# Fitting a nanobody to a bacterial glutathione S-transferase domain protein

The nanobody covers a patch of helices and loops on its target, a bacterial glutathione S-transferase domain protein, where aromatic rings lie among charged and polar side chains. All structures and outcomes here are computed, not measured, with each change judged by how a model rates the interface it predicts.

Target: MIILHIAKRKDWEDGLEKGEYSPRSLSFEGFIHCSTAEQIINIANANFKNEKGLVLLCIDSSKVKAEIHFEKGGREYYPHIYGPLNLDAVVKTCEFEPGLDGNFSLPAGVEELVRLFK

Starting nanobody: QVQLVESGGGSVQAGGSLRLSCAASGYTLSTANIGWFRQAPGKEREGVAALDAEGGRAYYADSVKGRFTVSLDNAKNTVYLQMNSLKPEDTALYYCAAINRRGGYLTAEGRWDYWGQGTQVTVSA

Modelled complex:
């Protein structure tokens, strides 16, 4: 299935140079925060409102080498990647910029991608 | 009108204990993400502990795991950091911070909306 991750562009670009993606949540919390397509916009609007310089990573969960656990974050369960993200698991990246109101919308092509990988 | 006020800092010898408090006014901690941070002279501020209060999960930096415990008193709207087996390297200015996030995002480098002024902890050999 496709799971989604909001990355800072600088962190994603650093991962491309190093050959694996390791955001700060991995060192601090022990995992990479991910969301389903149904969850990602609520997460973006709540946690990243008005934030620029983001990239949405579309991840094929079947290709992720690290363990994935669906765990409670607040009231819902979210996919968490417990280790560095291998780059070949990322099947699409999208510019992820807030609109004029500071809120986000799902980039073009992501819904179709999610359906194809069901 | 949101205010976070830390207290409970002080000087202690290595091996000792302190309990820091962070009392909130104008902001409900029981549905918030709450973090404890510290900054030693000449170093970057670092996350020490964090609590997803609504989700019931706590995180601790490796350097304090097993020694520090975060807890919340809903009735007093106060978060605590119990610090046991203190070491000289724990010497720092300690801050609490809060934000209302979704999904249990507790990253130390992320945005935190409210910060206290800090309380000093000094651990002597």
């Amino acid at each position: 299935m496709i799971i989604l991750h909001i990355a800072k562009r600088k962190d994603w670009e650093d991962g491309l140079e190093k050959g694996e993606y390791s955001p700060r949540s991995l060192s601090f919390e022990g995992f990479i925060h991910c969301s389903t397509a149904e969850q990602i916009i609520n997460i973006a609007n709540a946690n990243f409102k008005n934030e620029k310089g983001l990239v949405l990573l579309c991840i094929d969960s079947s290709k992720v080498k690290a363990e994935i656990h669906f765990e409670k974050g607040g009231r819902e369960y979210y996919p968490h990647i417990y280790g560095p993200l291998n780059l070949d698991a990322v099947v699409k990246t999208c510019e992820f910029e807030p609109g004029l109101d500071g809120n986000f919308s799902l980039p073009a092509g992501v819904e179709e991608l999610v359906r194809l990988f069901k | 009108q949101v205010q976070l006020v830390e207290s409970g800092g002080g000087s202690v010898q290595a091996g000792g204990s302190l309990r820091l408090s962070c009392a909130a006014s104008g902001y409900t901690l029981s549905t918030a993400n709450i973090g404890w941070f510290r900054q030693a002279p000449g170093k970057e501020r670092e996350g020490v502990a964090a609590l997803d209060a609504e989700g019931g999960r706590a995180y601790y930096a490796d350097s304090v795991k097993g020694r520090f415990t975060v807890s919340l008193d809903n009735a007093k709207n106060t978060v605590y950091l119990q610090m046991n087996s203190l070491k000289p390297e724990d010497t720092a200015l300690y801050y609490c911070a809060a934000i209302n996030r979704r999904g249990g995002y507790l990253t130390a480098e992320g945005r935190w909306d409210y910060w206290g002024q800090g309380t000093q902890v000094t651990v002597s050999a």

Numbering is sequential along each chain, not an antibody scheme. The nanobody's CDR2 loop initially meets target Phe28, Glu29, Glu71, Gly74 and Arg75, while CDR3 reaches across from target Arg24 to Phe48. Every substitution is in the binder and is made on the running best, at first the starting nanobody.

## Variant 1

Problem: What follows from changing aspartate 52 to isoleucine, arginine 57 to isoleucine, asparagine 100 to arginine and alanine 108 to glutamate?

Solution: This is expected to hurt greatly, and no reliable pose emerges. Isoleucines cannot reproduce Asp52's hydrogen bond to the target's Gly74 backbone or Arg57's salt bridge with target Glu71. Glutamate also brings charge to where Ala108 rests on target Phe28.

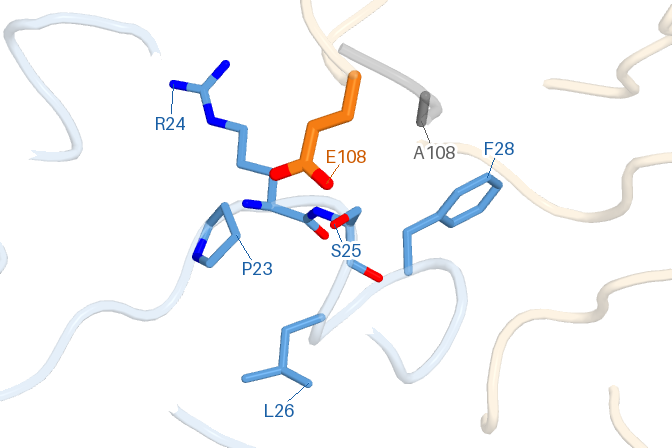
Alanine 108 to glutamate is overlaid on the earlier pose near target Arg24 and Phe28, with the old side chain gray, the new orange and the target blue. The close-ups each come from a single predicted structure, whose polar contacts are dashed; a bond that most other predictions lack is treated as absent in the text.

## Variant 2

Problem: How does the design fare with glutamate 54 to glycine, alanine 58 to threonine, asparagine 100 to glycine and alanine 108 to serine?

Solution: The set is expected to hurt badly, leaving the binder's placement uncertain. Glycine removes the side chain that lies against target Arg75, and serine makes the contact with target Phe28 more polar. These are likelier causes than positions 58 and 100, which offer little or no contact.

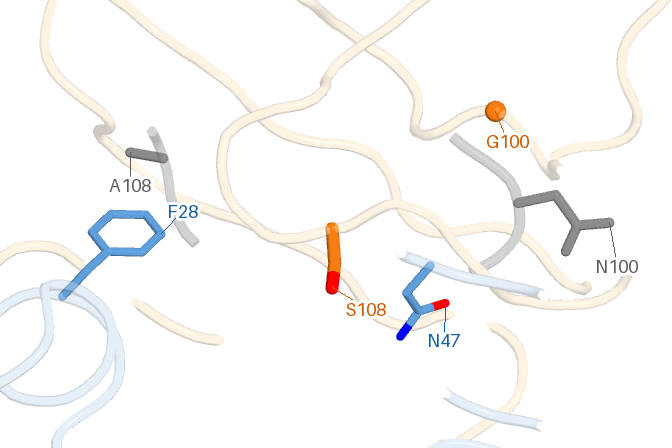
Alanine 108 to serine and asparagine 100 to glycine, overlaid near target Phe28 and Asn47.

## Variant 3

Problem: What about aspartate 52 to isoleucine, glutamate 54 to serine, arginine 57 to isoleucine and arginine 102 to glycine?

Solution: They are expected to hurt severely, and the docking is unresolved. CDR2 gives up three charged side chains that meet the target. Glycine also removes Arg102's packing on target Ile43 and Ala46, though its backbone could still bond to target Asn47.

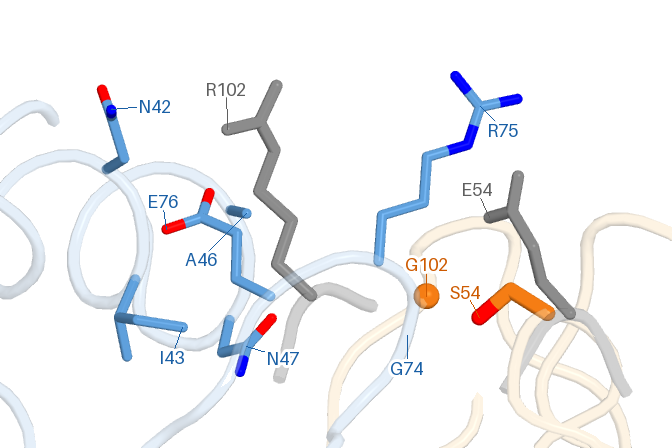
Arginine 102 to glycine and glutamate 54 to serine, overlaid near target Ile43, Ala46 and Arg75.

## Variant 4

Problem: What happens with arginine 57 to tryptophan and arginine 102 to asparagine?

Solution: The pair is expected to hurt a great deal, with no dependable pose. Tryptophan has no charge to offer target Glu71, and asparagine probably lacks the reach to cover target Ile43 and Ala46.

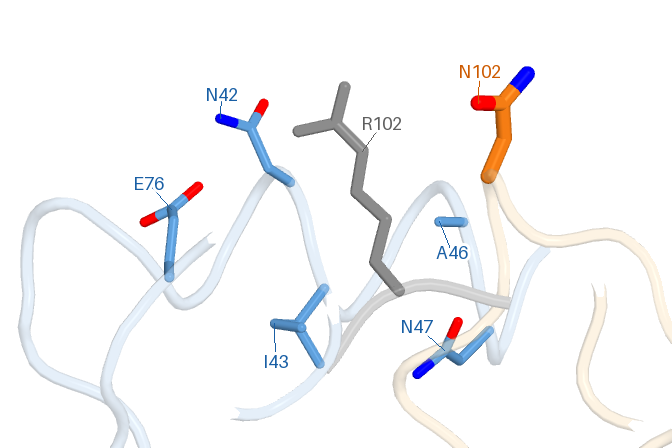
Arginine 102 to asparagine, overlaid near target Ile43, Ala46 and Asn47.

## Variant 5

Problem: What comes of tyrosine 105 to tryptophan and leucine 106 to phenylalanine?

Solution: Enlarging both is expected to hurt, and the fit becomes uncertain. Tyr105 nestles among target His33, Ile43, Asn47 and Phe48, while Leu106 lies against target Glu29 and bonds to it through the backbone. There may be no room for bulkier side chains.

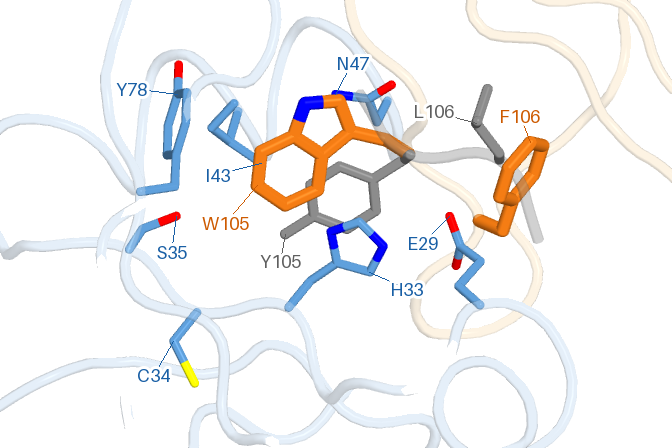
Tyrosine 105 to tryptophan and leucine 106 to phenylalanine, near target Glu29, His33 and Ile43.

## Variant 6

Problem: How do aspartate 52 to leucine and tyrosine 59 to histidine perform?

Solution: Together they are expected to hurt sharply, yielding no trustworthy complex. Leucine's side chain cannot hydrogen-bond to target Gly74. Histidine offers a smaller, more polar ring where Tyr59 covers target Phe28 and Glu29.

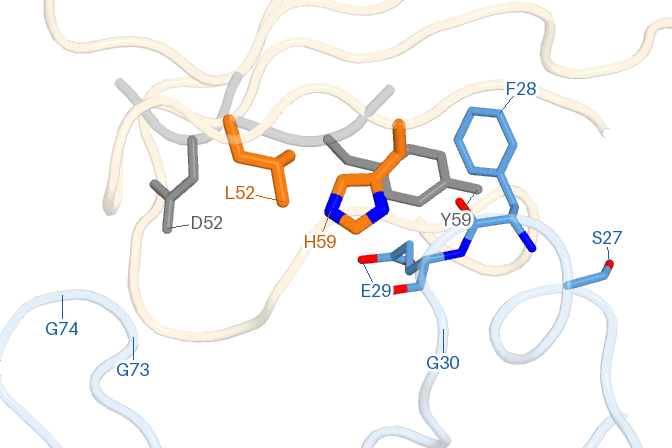
Tyrosine 59 to histidine and aspartate 52 to leucine, near target Phe28, Glu29 and Gly74.

## Variant 7

Problem: What is the effect of glutamate 54 to serine with isoleucine 99 to serine?

Solution: This is expected to hurt, and the pose is left in doubt. Ile99 has no lasting contact, so suspicion falls on shortening and neutralizing Glu54 beside the target's positive Arg75, although neither change is tested alone.

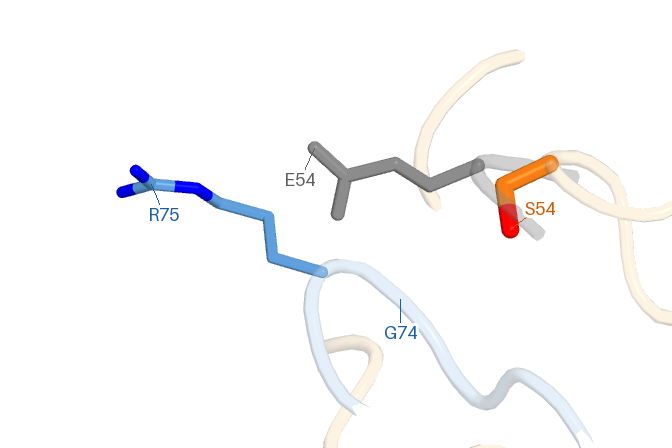
Glutamate 54 to serine, near target Gly74 and Arg75.

## Variant 8

Problem: What results from aspartate 52 to glutamate, tyrosine 59 to arginine, arginine 101 to lysine and glycine 103 to serine?

Solution: The combination is expected to hurt, with no clear docking. Positions 52 and 101 keep their charges but change reach near target Gly74 and Asn47. Arginine replaces the aromatic ring against target Phe28, and serine adds bulk where Gly103 skims target His33 and Ile43.

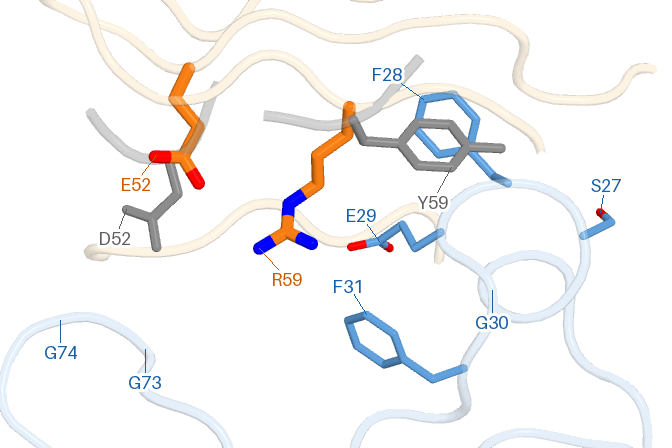
Tyrosine 59 to arginine and aspartate 52 to glutamate, near target Phe28, Glu29 and Gly74.

## Variant 9

Problem: Where do glycine 55 to glutamine, tyrosine 59 to asparagine, glycine 103 to threonine and glutamate 109 to phenylalanine lead?

Solution: They are expected to hurt, and the binder finds no convincing position. Asparagine offers target Phe28 less surface, and phenylalanine cannot keep Glu109's salt bridge with target Arg24. Both glycines brush target Gly74, so side chains there might crowd it.

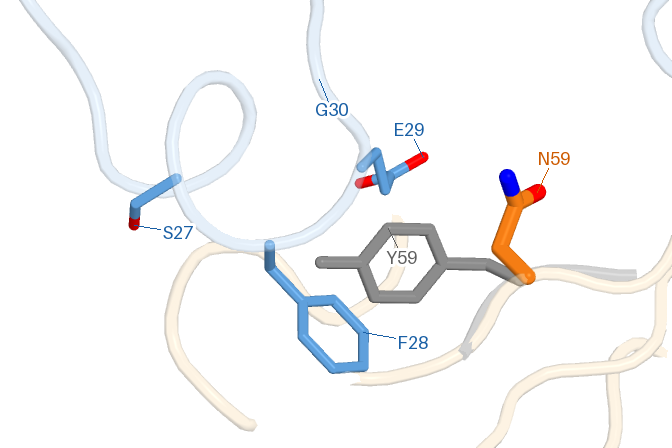
Tyrosine 59 to asparagine, overlaid near target Phe28 and Glu29.

## Variant 10

Problem: What if the changes are glutamate 54 to glutamine, glycine 103 to asparagine, tyrosine 105 to leucine and glutamate 109 to glutamine?

Solution: That is expected to hurt heavily, and no pose is credible. The glutamines preserve size but remove the negative charges facing target Arg75 and Arg24. Leucine may underfill Tyr105's niche by target His33, while asparagine may crowd position 103.

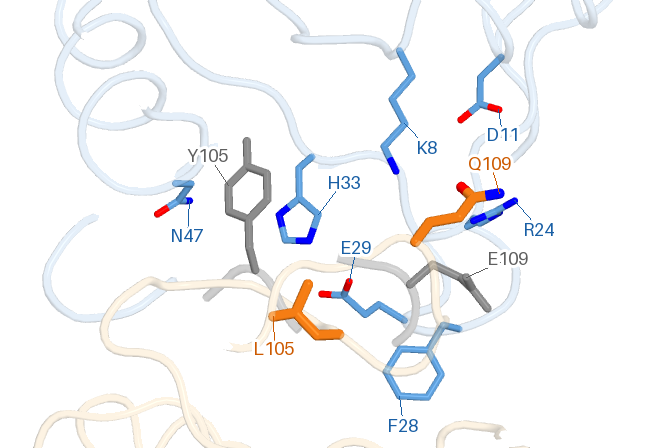
Glutamate 109 to glutamine and tyrosine 105 to leucine, overlaid near target Arg24, His33 and Asn47.

## Variant 11

Problem: How does the binder respond to tyrosine 59 to tryptophan, arginine 101 to lysine, glycine 103 to glutamine and glycine 104 to glutamine?

Solution: These are expected to hurt considerably, leaving the arrangement unsettled. Gly103 and Gly104 pass close to target His33, Gly73 and Gly74, where glutamines could clash or restrict the loop's turn. The larger ring may also sit poorly on target Phe28.

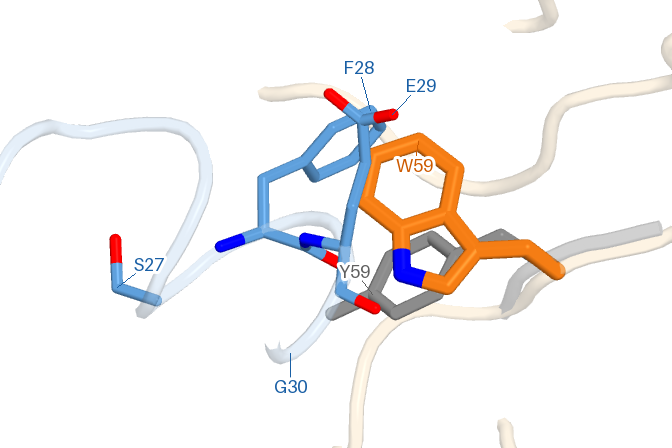
Tyrosine 59 to tryptophan, overlaid near target Phe28 and Glu29.

## Variant 12

Problem: What do tyrosine 59 to leucine and glutamate 109 to tyrosine do?

Solution: They are expected to hurt greatly, without a reliable placement. Leucine is hydrophobic but presents no flat ring to target Phe28, and tyrosine forfeits the charge pairing with target Arg24.

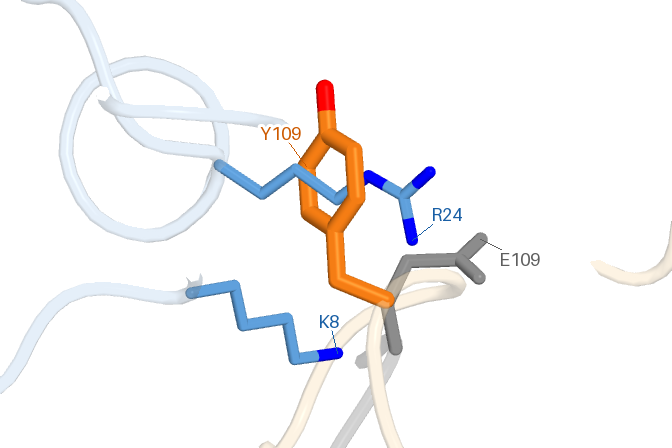
Glutamate 109 to tyrosine, overlaid near target Lys8 and Arg24.

## Variant 13

Problem: What about glycine 103 to serine, glycine 104 to serine, threonine 107 to serine and glutamate 109 to aspartate?

Solution: Even these modest changes are expected to hurt, and the pose is doubtful. Aspartate may fall short of target Arg24, and serine trims a methyl from Thr107, which grazes target Phe28. The loop may also need the flexibility of its two glycines.

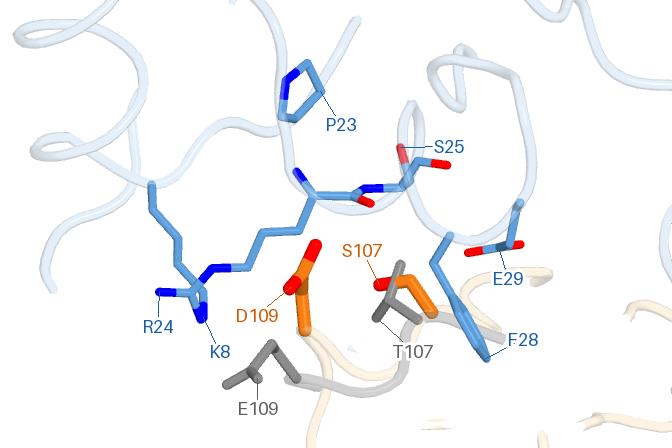
Glutamate 109 to aspartate and threonine 107 to serine, overlaid near target Arg24 and Phe28.

## Variant 14

Problem: What follows from aspartate 52 to proline, tyrosine 59 to phenylalanine, glycine 103 to arginine and tyrosine 105 to leucine?

Solution: The group is expected to hurt badly, with the docking unclear. Phenylalanine keeps a ring for target Phe28, but proline cannot supply Asp52's bond to target Gly74. Arginine and leucine may spoil CDR3's close fit around target His33 and Ile43.

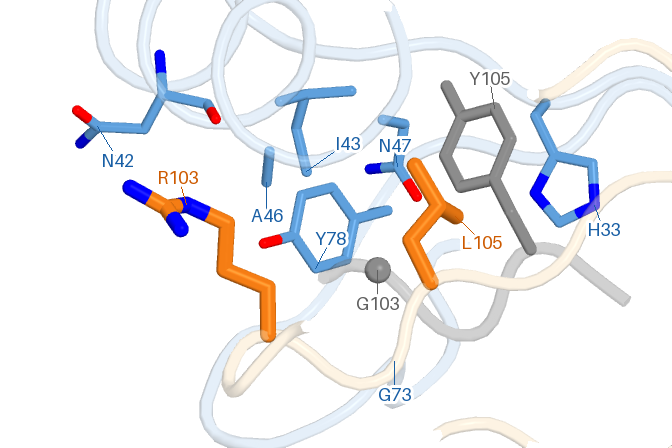
Tyrosine 105 to leucine and glycine 103 to arginine, near target His33, Ile43 and Asn47.

## Variant 15

Problem: How does the design fare with alanine 58 to threonine, arginine 101 to isoleucine, alanine 108 to valine and glycine 110 to serine?

Solution: This set is expected to help, and it becomes the running best. The pose shifts. Where Ala108 touched target Phe28, Val108 settles against target Phe48, a suitable partner for a nonpolar side chain. Ser110's hydroxyl allows a hydrogen bond to target Glu51, where glycine made no stable contact. Ile101 gives up arginine's contact with target Asn47, and Thr58 stays off the interface.

Elsewhere, Tyr105 gains backbone hydrogen bonds to target Glu29 and His33, and Leu106 reaches target Phe28. Arg102 loses its backbone bond to target Asn47, and Glu109 its packing on target Arg24. The new contacts apparently outweigh the losses, but no single substitution can be credited.

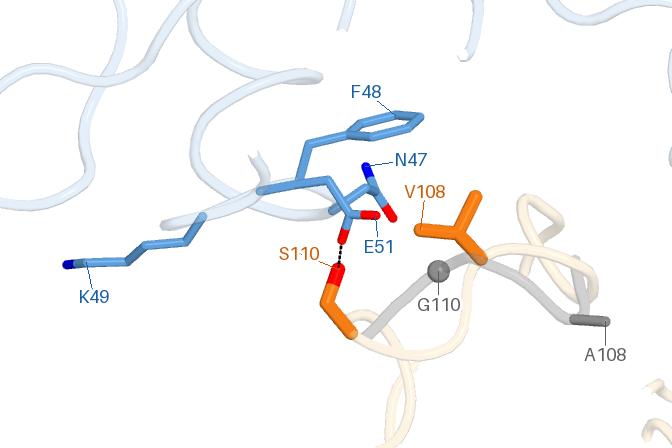
Alanine 108 to valine and glycine 110 to serine, with the old binder overlaid on the new pose near target Phe48 and Glu51.

## Variant 16

Problem: What happens with tyrosine 105 to leucine and valine 108 to tyrosine?

Solution: The pair is expected to hurt severely, and no firm pose remains. Leucine could keep the backbone bonds but probably cannot span target His33, Ile43, Asn47 and Phe48 as Tyr105 does. Tyrosine may be too large for Val108's place against target Phe48.

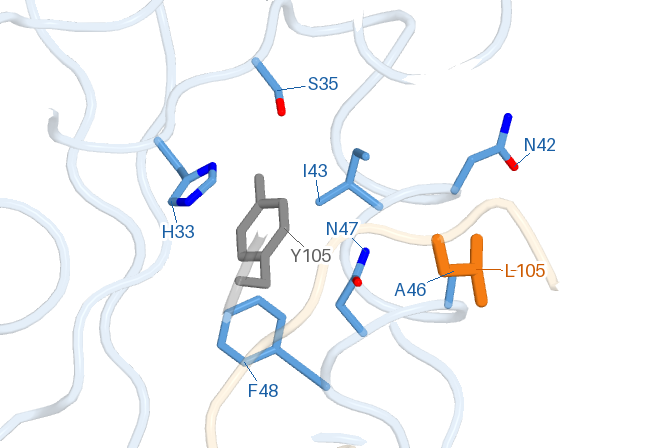
Tyrosine 105 to leucine, overlaid near target His33, Ile43, Asn47 and Phe48.

## Variant 17

Problem: What comes of isoleucine 99 to serine and asparagine 100 to glycine?

Solution: These are expected to help greatly, and both join the running best. Neither position holds a contact before or after, so direct interactions do not explain the gain. Binder Ser110 now packs on target Phe48, and binder Arg111 trades its earlier hydrogen bond to target Asn47 for one between the two backbones.

Smaller residues may let CDR3 settle more closely. Each appeared in a variant expected to hurt (2 and 7), but with different companions, including a replacement for Glu54, and before the pose shifted.

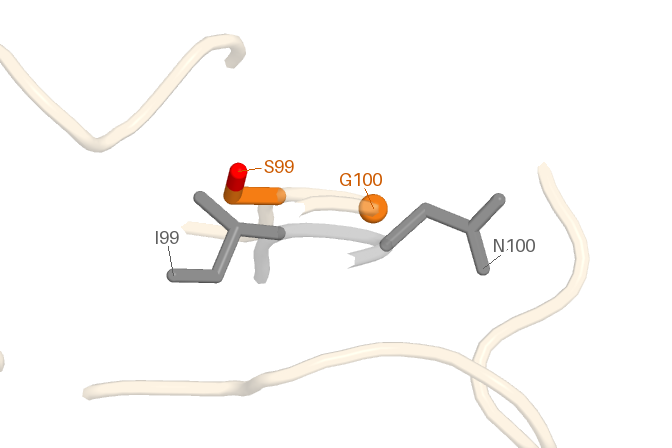
Isoleucine 99 to serine and asparagine 100 to glycine, with no target residue near enough to draw.

## What the target wants

Variant 17 is the best overall, with a confidently modelled interface and a large predicted improvement over the start. It carries Thr58, Ser99, Gly100, Ile101, Val108 and Ser110.

Final nanobody: QVQLVESGGGSVQAGGSLRLSCAASGYTLSTANIGWFRQAPGKEREGVAALDAEGGRTYYADSVKGRFTVSLDNAKNTVYLQMNSLKPEDTALYYCAASGIRGGYLTVESRWDYWGQGTQVTVSA

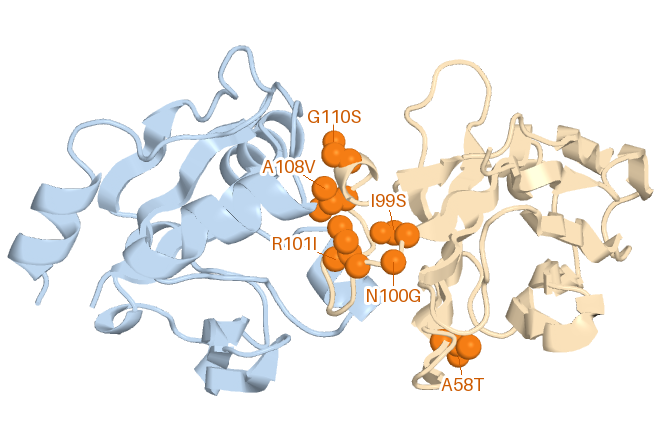
The final complex shows the target pale blue, the binder pale orange and side chains that differ from the start as orange spheres.

The predictions favor covering the target's two phenylalanines. Binder Ala50, Tyr59, framework Ala61, Leu106 and Thr107 gather around target Phe28, with Thr107 also meeting target Arg24. Binder Tyr105, Val108 and Ser110 cover target Phe48. Tyrosine suits positions 59 and 105, a compact nonpolar side chain suits 108, and a small hydrogen-bond donor at 110 suits target Glu51.

They also favor a CDR3 whose backbone can bond to the target, from Tyr105 to target Glu29 and His33, from Leu106 to target Glu29, and from Arg111 to target Asn47. Small residues at 99 and 100 may permit this fit.

The predictions discourage replacing binder Tyr59, Gly103, Gly104 or Tyr105, or putting glutamate, serine or tyrosine at 108. Changing Asp52, Glu54, Arg57, Arg102 or Glu109 is also disfavored in the starting pose, though none is a main contact in the final one. Every substitution came with others, so these warnings rest on combinations.